# An antibody Fv against a TetR family regulator

The target was a bacterial transcriptional regulator of the TetR family. Its site was mostly helical, with a hydrophobic stretch around Y60, F61, V65 and I88 and polar residues such as R19, Q75 and E95.

Target sequence: MADSDSRTLMLVGAINAFREHGIATTSLTEIVERSGAPRGSVYHYFPEGKGQLAGEAVAYFGRGVSAAISSMIAQSSPPEIIDAVVTIFRNSLVESDFTSSCPVAAAAVEGASTPAALTAAGESFTSWESLLTSFFWQQGQPSETAAQWATVVIASIEGATLMAKAQHTTAPLDRIGAHLKALVSAPS

Starting Fv: VH: EVQLQQSGAELVRPGASVKLSCKASGYIFTVNDMHWVKQTPVHGLEWIGAIDPESGETVYNQKFKGKATLTADISSTTAYMELRSLTSEDSAVYFCISQHYILPFDYWGQGTTLTVSS VL: DIVMTQSPSSLAVSAGEKVTLSCKSSQSLLHELFGLRLLAWYQQKPGLSPTLLIYWASNRASGVPDRFTGSGSGTDFTLTITSVQAEDLAVYYCKQFLDGLTFGGGTKLEIK

Predicted starting complex, target first:
């Protein structure tokens, strides 16, 4: 229990640092400070150091998003899912004054120097695509169209979030949200 | 359409027990926690506790431990709250609330009025 | 236990006036994994169940008029109604849903 709490605090601290300024610029000292975990406990929980921690943090975040997508699928229509996901990213941007980004995307962009984080990012995107593909297929889309829609949704929201962050406005994300809602509302 | 349909008004004597029900429809019952809330003019809205329908795990407000017992039946998509050793202070309107732990899906029952009177 | 403190307890204003309601939590309502503030505002009209106005501190629920605005930072949250209308007669509650559900004491809004 206590060991699990400290380990989880470090994972969350790492996620928050990565979404703000990336993996390469994040030190183990910063993660400990953000997490509130005891100094000196890093190598107890993560014997292989920052690479291990980064991979596990990205995987932890990716599983959290997969669980949220599963819950949304269970009680929402396709356009409602688009609204919910866009709102989550929109709020994260606004609340951070446009400094925050998706930690899975961060791992994908700079993960060559952190192979475990890149692997976790790939597995996260695969999981998200599989969930959305199954959902659109159950909603009546042919399997190839369902997969295309899943990729377009994820890629567009991620890309629009990067644009919104760089442009210091939610406008790209709002435009993509409107278009994605129109896409997923079309008859099969 | 999501609906939480609560059982009808209850008039009971002090010392008795009562079991209130909350029937859910229009969504997958196990994706949200079911919460129960007491409303009185004096104390406003007070959280009683919650149940995870899938696991059966419960969490209670300390004030209501020993007073309330929460259960859920997945097959009937119905949550229950039993209140025991009733006193006049238990007279209130009770709501069930379907709430996801982070998502904006938040559904309220219509409320059940409980009157405890000698 | 997260304590929610709401003020004022009541107020009366004329139609068209701006009102601001305050809600303070005893600790941060930030869900650290997703970066969402798990605070909601509700309107309860007499004899009815509460209805959702604002979720995640600042997002209007579907069908809620633009005159309702939620905002806040840290542990301090506000609900602003920019041009109060007669139909806004209600009790307003804030609610946290980070750890259990706890509610503010409510604000009774009356329209002169």
């Amino acid at each position: 229990m206590a060991d699990s709490d400290s380990r989880t605090l470090m994972l969350v601290g790492a996620i928050n640092a990565f979404r703000e300024h990336g993996i390469a610029t994040t030190s183990l000292t910063e993660i400990v400070e953000r997490s509130g975990a005891p100094r000196g406990s890093v190598y107890h929980y993560f014997p292989e150091g920052k690479g291990q921690l980064a991979g596990e943090a990205v995987a932890y975040f990716g599983r959290g998003v997969s669980a949220a997508i599963s819950s949304m699928i269970a009680q929402s229509s396709p356009p409602e899912i688009i609204d919910a996901v866009v709102t989550i990213f929109r709020n994260s941007l606004v609340e951070s004054d446009f400094t925050s980004s998706c930690p899975v995307a961060a791992a994908a962009v700079e993960g060559a120097s952190t192979p475990a984080a890149l692997t976790a990012a790939g597995e996260s995107f695969t999981s998200w695509e599989s969930l959305l593909t199954s959902f659109f297929w159950q909603q009546g889309q042919p399997s190839e169209t369902a997969a295309q829609w899943a990729t377009v949704v994820i890629a567009s929201i991620e890309g629009a979030t990067l644009m919104a962050k760089a442009q210091h406005t939610t406008a790209p994300l709002d435009r993509i949200g409107a278009h994605l809602k129109a896409l997923v509302s079309a008859p099969s | 359409e999501v609906q939480l349909q609560q059982s009808g008004a209850e008039l009971v004597r002090p010392g008795a027990s009562v079991k209130l029900s909350c029937k859910a429809s229009g969504y997958i019952f196990t994706v949200n926690d079911m919460h129960w809330v007491k409303q009185t003019p004096v104390h406003g809205l007070e959280w009683i506790g919650a149940i995870d329908p899938e696991s059966g795990e419960t969490v209670y407000n300390q004030k209501f431990k020993g007073k309330a017992t929460l259960t859920a039946d997945i097959s009937s998509t119905t949550a229950y709250m039993e209140l025991r050793s009733l006193t006049s202070e238990d007279s209130a309107v009770y709501f069930c609330i379907s709430q996801h732990y982070i998502l904006p899906f938040d559904y309220w029952g219509q409320g059940t009025t409980l009157t405890v009177s000698s | 236990d997260i304590v929610m403190t709401q003020s004022p307890s009541s107020l009366a204003v004329s139609a068209g006036e701006k009102v601001t309601l305050s809600c303070k939590s005893s600790q941060s309502l930030l869900h650290e994994l997703f970066g969402l503030r798990l605070l909601a505002w509700y309107q309860q009209k007499p004899g009815l169940s509460p209805t959702l106005l604002i979720y995640w501190a600042s997002n209007r629920a579907s069908g809620v008029p633009d005159r309702f605005t939620g905002s806040g930072s840290g542990t301090d949250f506000t609900l602003t109604i920019t041009s109060v209308q007669a139909e806004d007669l209600a009790v307003y509650y804030c609610k946290q849903f980070l750890d259990g559900l706890t509610f503010g004491g409510g604000t009774k809004l009356e329209i002169k």

Numbering is sequential along each chain. All structures, and all verdicts on whether binding rose, fell or held, were computed rather than measured. Each trial modified the baseline, the best design up to that point.

## Contacts across both chains

Trial 1 combined heavy N32->S and F105->W with light L33->W and R37->K. Heavy N32 had hydrogen-bonded to target Q75, and F105 had grazed Q75 and S76. Light L33 had packed against target Y60 and F61, its backbone bonding to R19, while light R37 had formed a salt bridge with E95. The set was expected to lower affinity sharply. No reliable pose emerged, and no single substitution could be blamed.

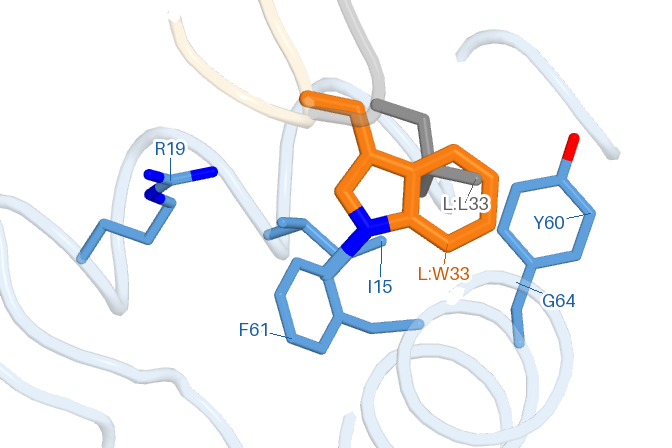
Light L33->W near target R19, Y60 and F61, with the old side chain gray, the new one orange and target residues blue. The close-ups each come from a single predicted structure, whose polar contacts are dashed; only those that persist from model to model count as bonds in the text.

Trial 2 made heavy I28->V, H100->T and Y107->F, plus light N59->Q. The old residues had, respectively, packed on target A74, packed and hydrogen-bonded at S71, brushed Q75, and hydrogen-bonded to N91. Predicted binding afterwards was weaker. The pose shifted: heavy V28 lost steady contact, T100 kept only the hydrogen bond, and F107 packed on Q75, while light Q59 traded N91 for T87. Contacts gained elsewhere apparently did not compensate.

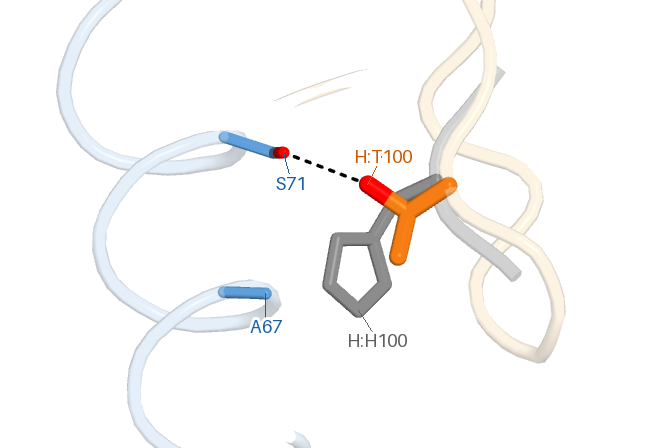
Heavy H100->T near target A67 and S71, with the old binder laid onto the new pose.

## Light CDR-L2 and target T87 and I88

Trial 3 tested light W56->T alone, replacing a ring that lay against target T87 and I88. The bottom line was much poorer predicted binding. The complex could not be modelled with confidence, probably because threonine cannot cover the surface that the broad indole had buried.

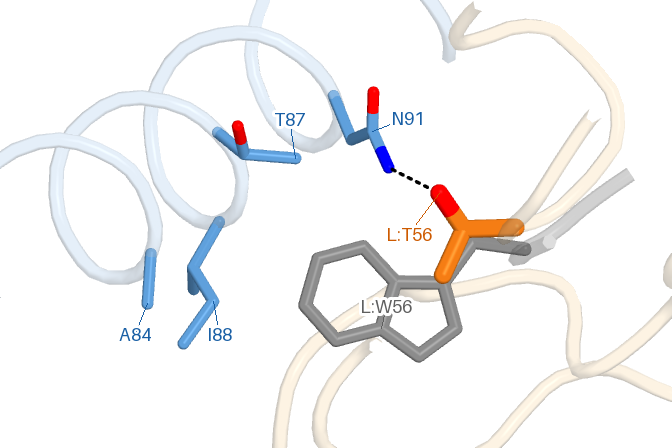
Light W56->T near target A84, T87, I88 and N91.

Trial 4 paired light W56->S, at that same contact, with heavy N32->L, at the hydrogen bond to target Q75. This made modelled binding far weaker, with no dependable pose. Leucine's side chain cannot hydrogen-bond, but losing the indole may have been enough.

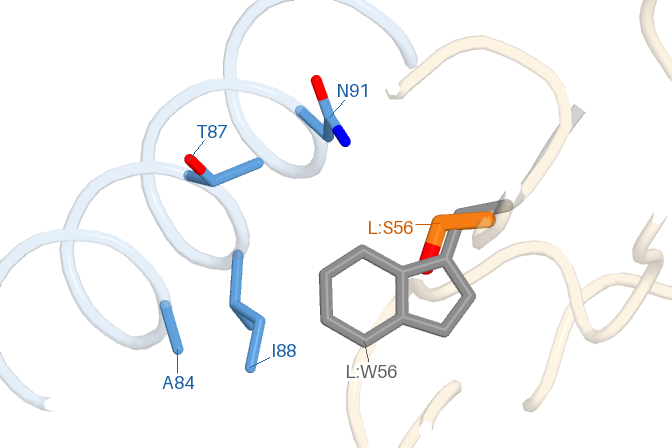
Light W56->S near target A84, T87, I88 and N91.

Trial 5 made light L33->Y and W56->D, replacing the residues on target Y60 and F61 and on T87 and I88. For predicted binding, the pair was very harmful. Again the pose was uncertain. Like threonine and serine, aspartate is small and polar, so the tyrosine could not be judged separately.

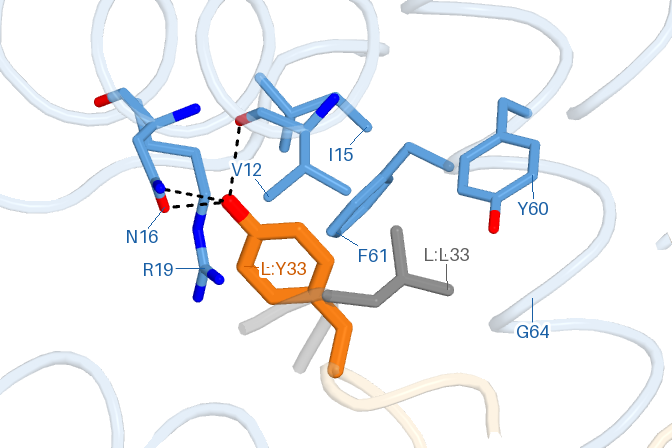
Light L33->Y near target I15, R19, Y60 and F61.

## The heavy-chain edge and light CDR-L1

Trial 6 introduced heavy I28->T, where isoleucine had packed on target A74. It was expected to raise affinity, and became the baseline. Threonine only skimmed A74, while heavy L103 gained packing on target A68. A smaller, polar residue may have let the heavy chain settle better, though the contacts did not establish why.

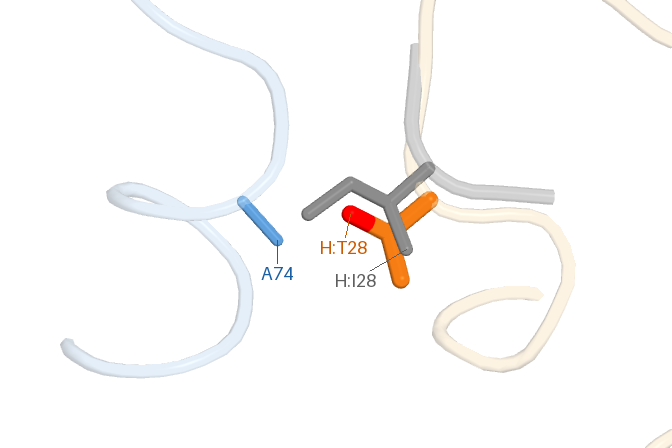
Heavy I28->T near target A74.

Trial 7 combined light L33->I and F34->G, neighbours that together had covered target Y60, F61, G64 and V65. Modelled binding after these substitutions was much weaker, and no trustworthy pose remained. Glycine removed a ring that had lain over the helix at G64, a plausible cause, although isoleucine's different branching could also have mattered.

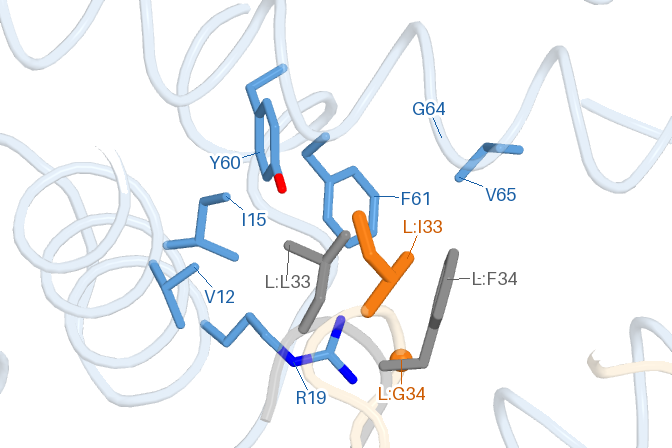
Light L33->I and F34->G near target Y60, F61, G64 and V65.

Trial 8 tested heavy Y107->S, at a tyrosine that by now hydrogen-bonded to target Q75. The prediction came down to poorer binding. Serine made no lasting contact, and heavy F105 exchanged packing on Q75 for A84. Serine's hydroxyl presumably lacked the reach of tyrosine's.

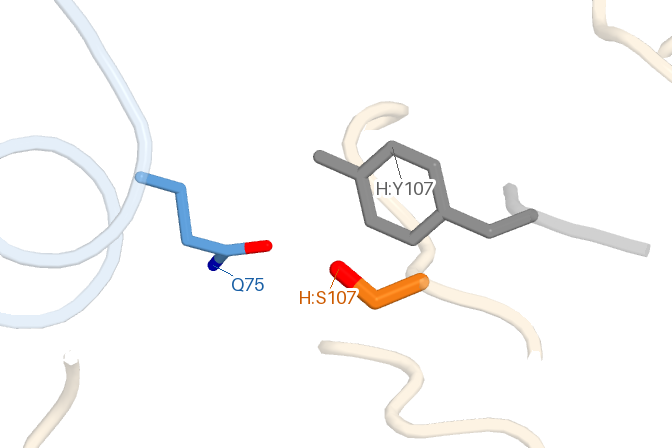
Heavy Y107->S near target Q75.

## The polar rim at target R19 and E95

Trial 9 made light E32->L and G35->N. E32 had bonded to target N16 through its backbone, and G35 had only grazed R19 and E95. The pair made predicted binding stronger and was carried forward. Light L32 kept the backbone bond, N35 packed on target S92 and E95, and light L30 also gained contact with E95. Asparagine probably filled space left empty by glycine, though neither substitution was tested alone.

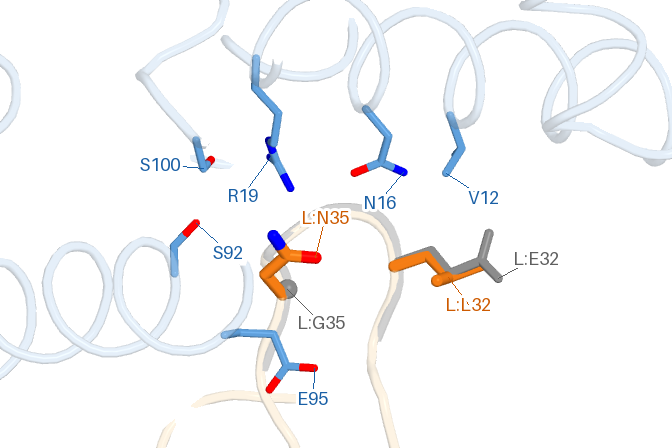
Light G35->N and E32->L near target N16, R19, S92 and E95.

Trial 10 combined light L32->Q, L33->F, N35->D and Y55->I. The old residues had, in order, bonded to target N16, packed on I15, Y60 and F61, packed on S92 and E95, and brushed T87. For modelled binding, this was highly detrimental, and the baseline stood. Light Q32 lost the backbone bond, D35 made only glancing contacts, and I55 had no steady partner. Light F33 added target G64, but its neighbour F34 lost F61. Repulsion between aspartate and E95 may have contributed.

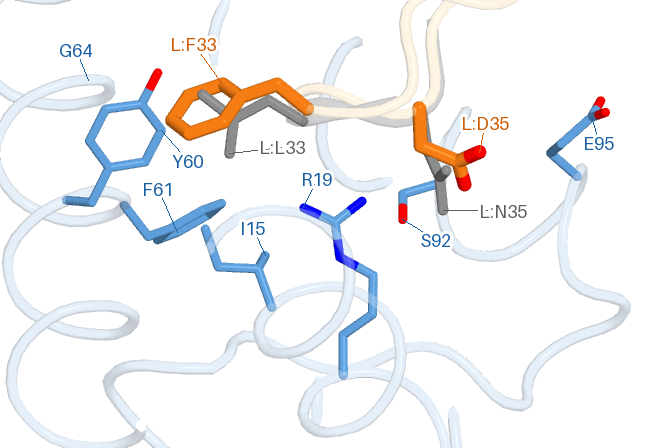
Light L33->F and N35->D near target Y60, F61, S92 and E95.

Trial 11 made heavy Y101->E with light R37->N, A61->Q and F97->Y. Only R37 had steadily touched the target, through packing and its salt bridge at E95. The set was expected to increase affinity, and became the baseline. Light N37 hydrogen-bonded to E95, as did light framework S73, while the other new residues stayed out of steady contact. The shorter side chain may have allowed a closer approach, but the credit could not be apportioned.

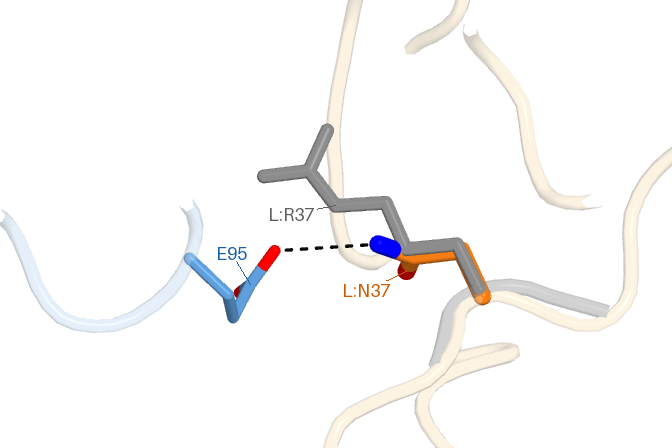
Light R37->N near target E95.

## The flanks of the interface

Trial 12 combined heavy F105->M and Y107->I with light N35->T and Y55->K. Heavy F105 had packed on target M72 and Q75, and Y107 had bonded to Q75. Light N35 by now hydrogen-bonded to target R19 and S92, while Y55 skimmed T87. Computed binding afterwards was far weaker. Heavy M105 kept the packing and light K55 gained a salt bridge to target D83. However, heavy I107 lost its hydrogen bond, light T35 retained only the one to S92, and light L32 lost a backbone bond to R19. These polar losses likely outweighed the gain.

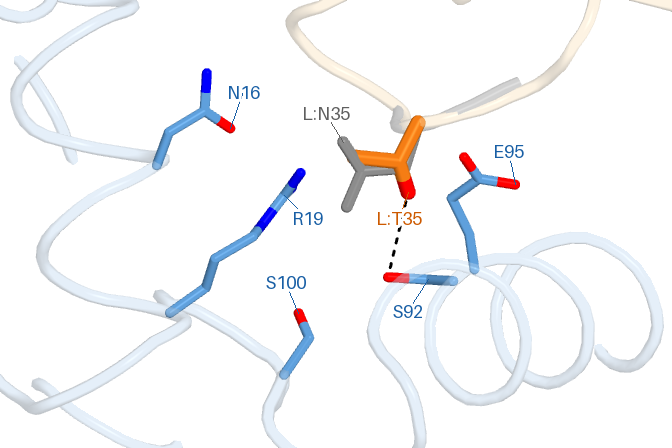
Light N35->T near target R19, S92 and E95.

Trial 13 paired heavy T28->S, which had grazed target A74, with light L30->W, which had packed on E95. The upshot was much poorer predicted binding. Both new residues kept those contacts, and some packing appeared on target V12 and R19, but light N37 lost its bond to E95 and light F34 left F61. The bulky indole may have disturbed CDR-L1, although serine could not be ruled out.

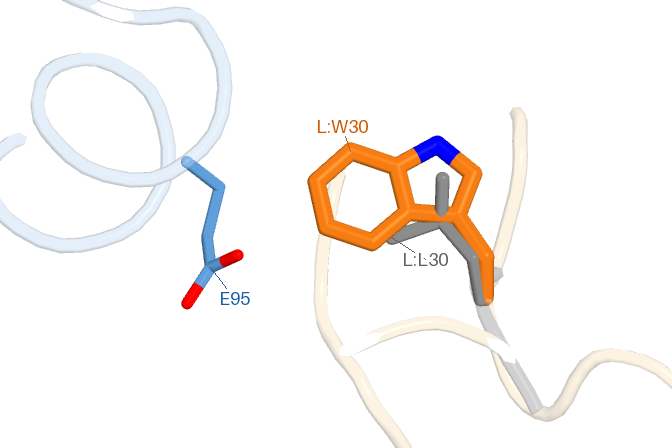
Light L30->W near target E95.

Trial 14 made heavy Y27->N and L103->A with light L30->F and L33->A. The heavy residues had packed on target Q75 and on A68 and M72; the light ones on E95 and on I15, Y60 and F61. Together the substitutions made modelled binding weaker. Heavy N27 lost contact and A103 barely reached the target. Light F30 stayed on E95, while A33 packed on V12 instead, keeping its backbone bond to R19. The pose shifted, gaining some heavy CDR-H3 contacts but losing heavy hydrogen bonds to S71 and Q75, probably because smaller side chains no longer held it in place.

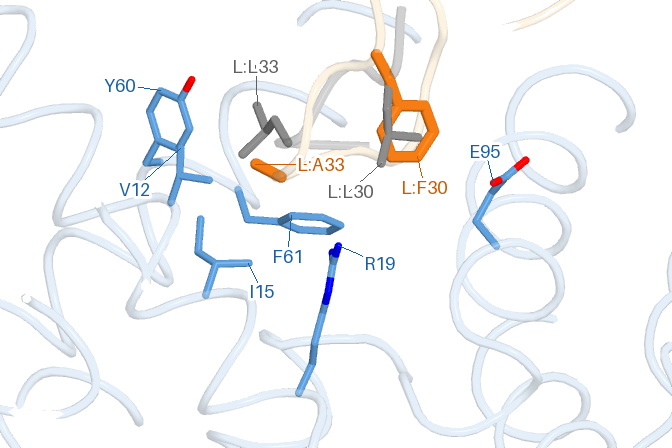
Light L33->A and L30->F near target V12, Y60, F61 and E95.

## The whole interface

The best design came from trial 11, carrying heavy I28->T and Y101->E and light E32->L, G35->N, R37->N, A61->Q and F97->Y. Its interface was confidently modelled, and its predicted binding was far better than at the start.

Final Fv: VH: EVQLQQSGAELVRPGASVKLSCKASGYTFTVNDMHWVKQTPVHGLEWIGAIDPESGETVYNQKFKGKATLTADISSTTAYMELRSLTSEDSAVYFCISQHEILPFDYWGQGTTLTVSS VL: DIVMTQSPSSLAVSAGEKVTLSCKSSQSLLHLLFNLNLLAWYQQKPGLSPTLLIYWASNRQSGVPDRFTGSGSGTDFTLTITSVQAEDLAVYYCKQYLDGLTFGGGTKLEIK

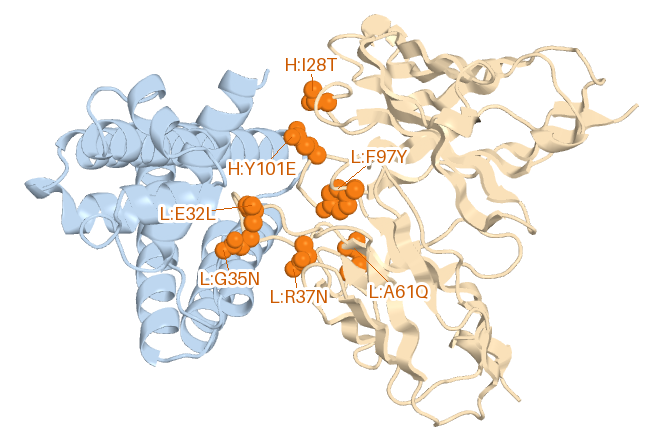
The final complex, with the target pale blue, the binder pale orange and side chains that differ from the start as orange spheres.

The predictions favored a large aromatic at light 56 over target T87 and I88, with light L33 and F34 covering the surface around Y60 and F61. At target R19, S92 and E95, they favored neutral hydrogen-bonding side chains, light N35 and N37; the salt bridge was dispensable. On the heavy side, they favored threonine at 28 and a tyrosine at 107 long enough to reach target Q75, with N32 also bonding there, H100 on target S71 and L103 on A68 and M72.

The clearest things to avoid were small polar replacements for light W56 and heavy Y107. Resizing light L33 or F34, enlarging light L30 and placing an acid at light 35 also looked unfavorable, but were only seen alongside other substitutions.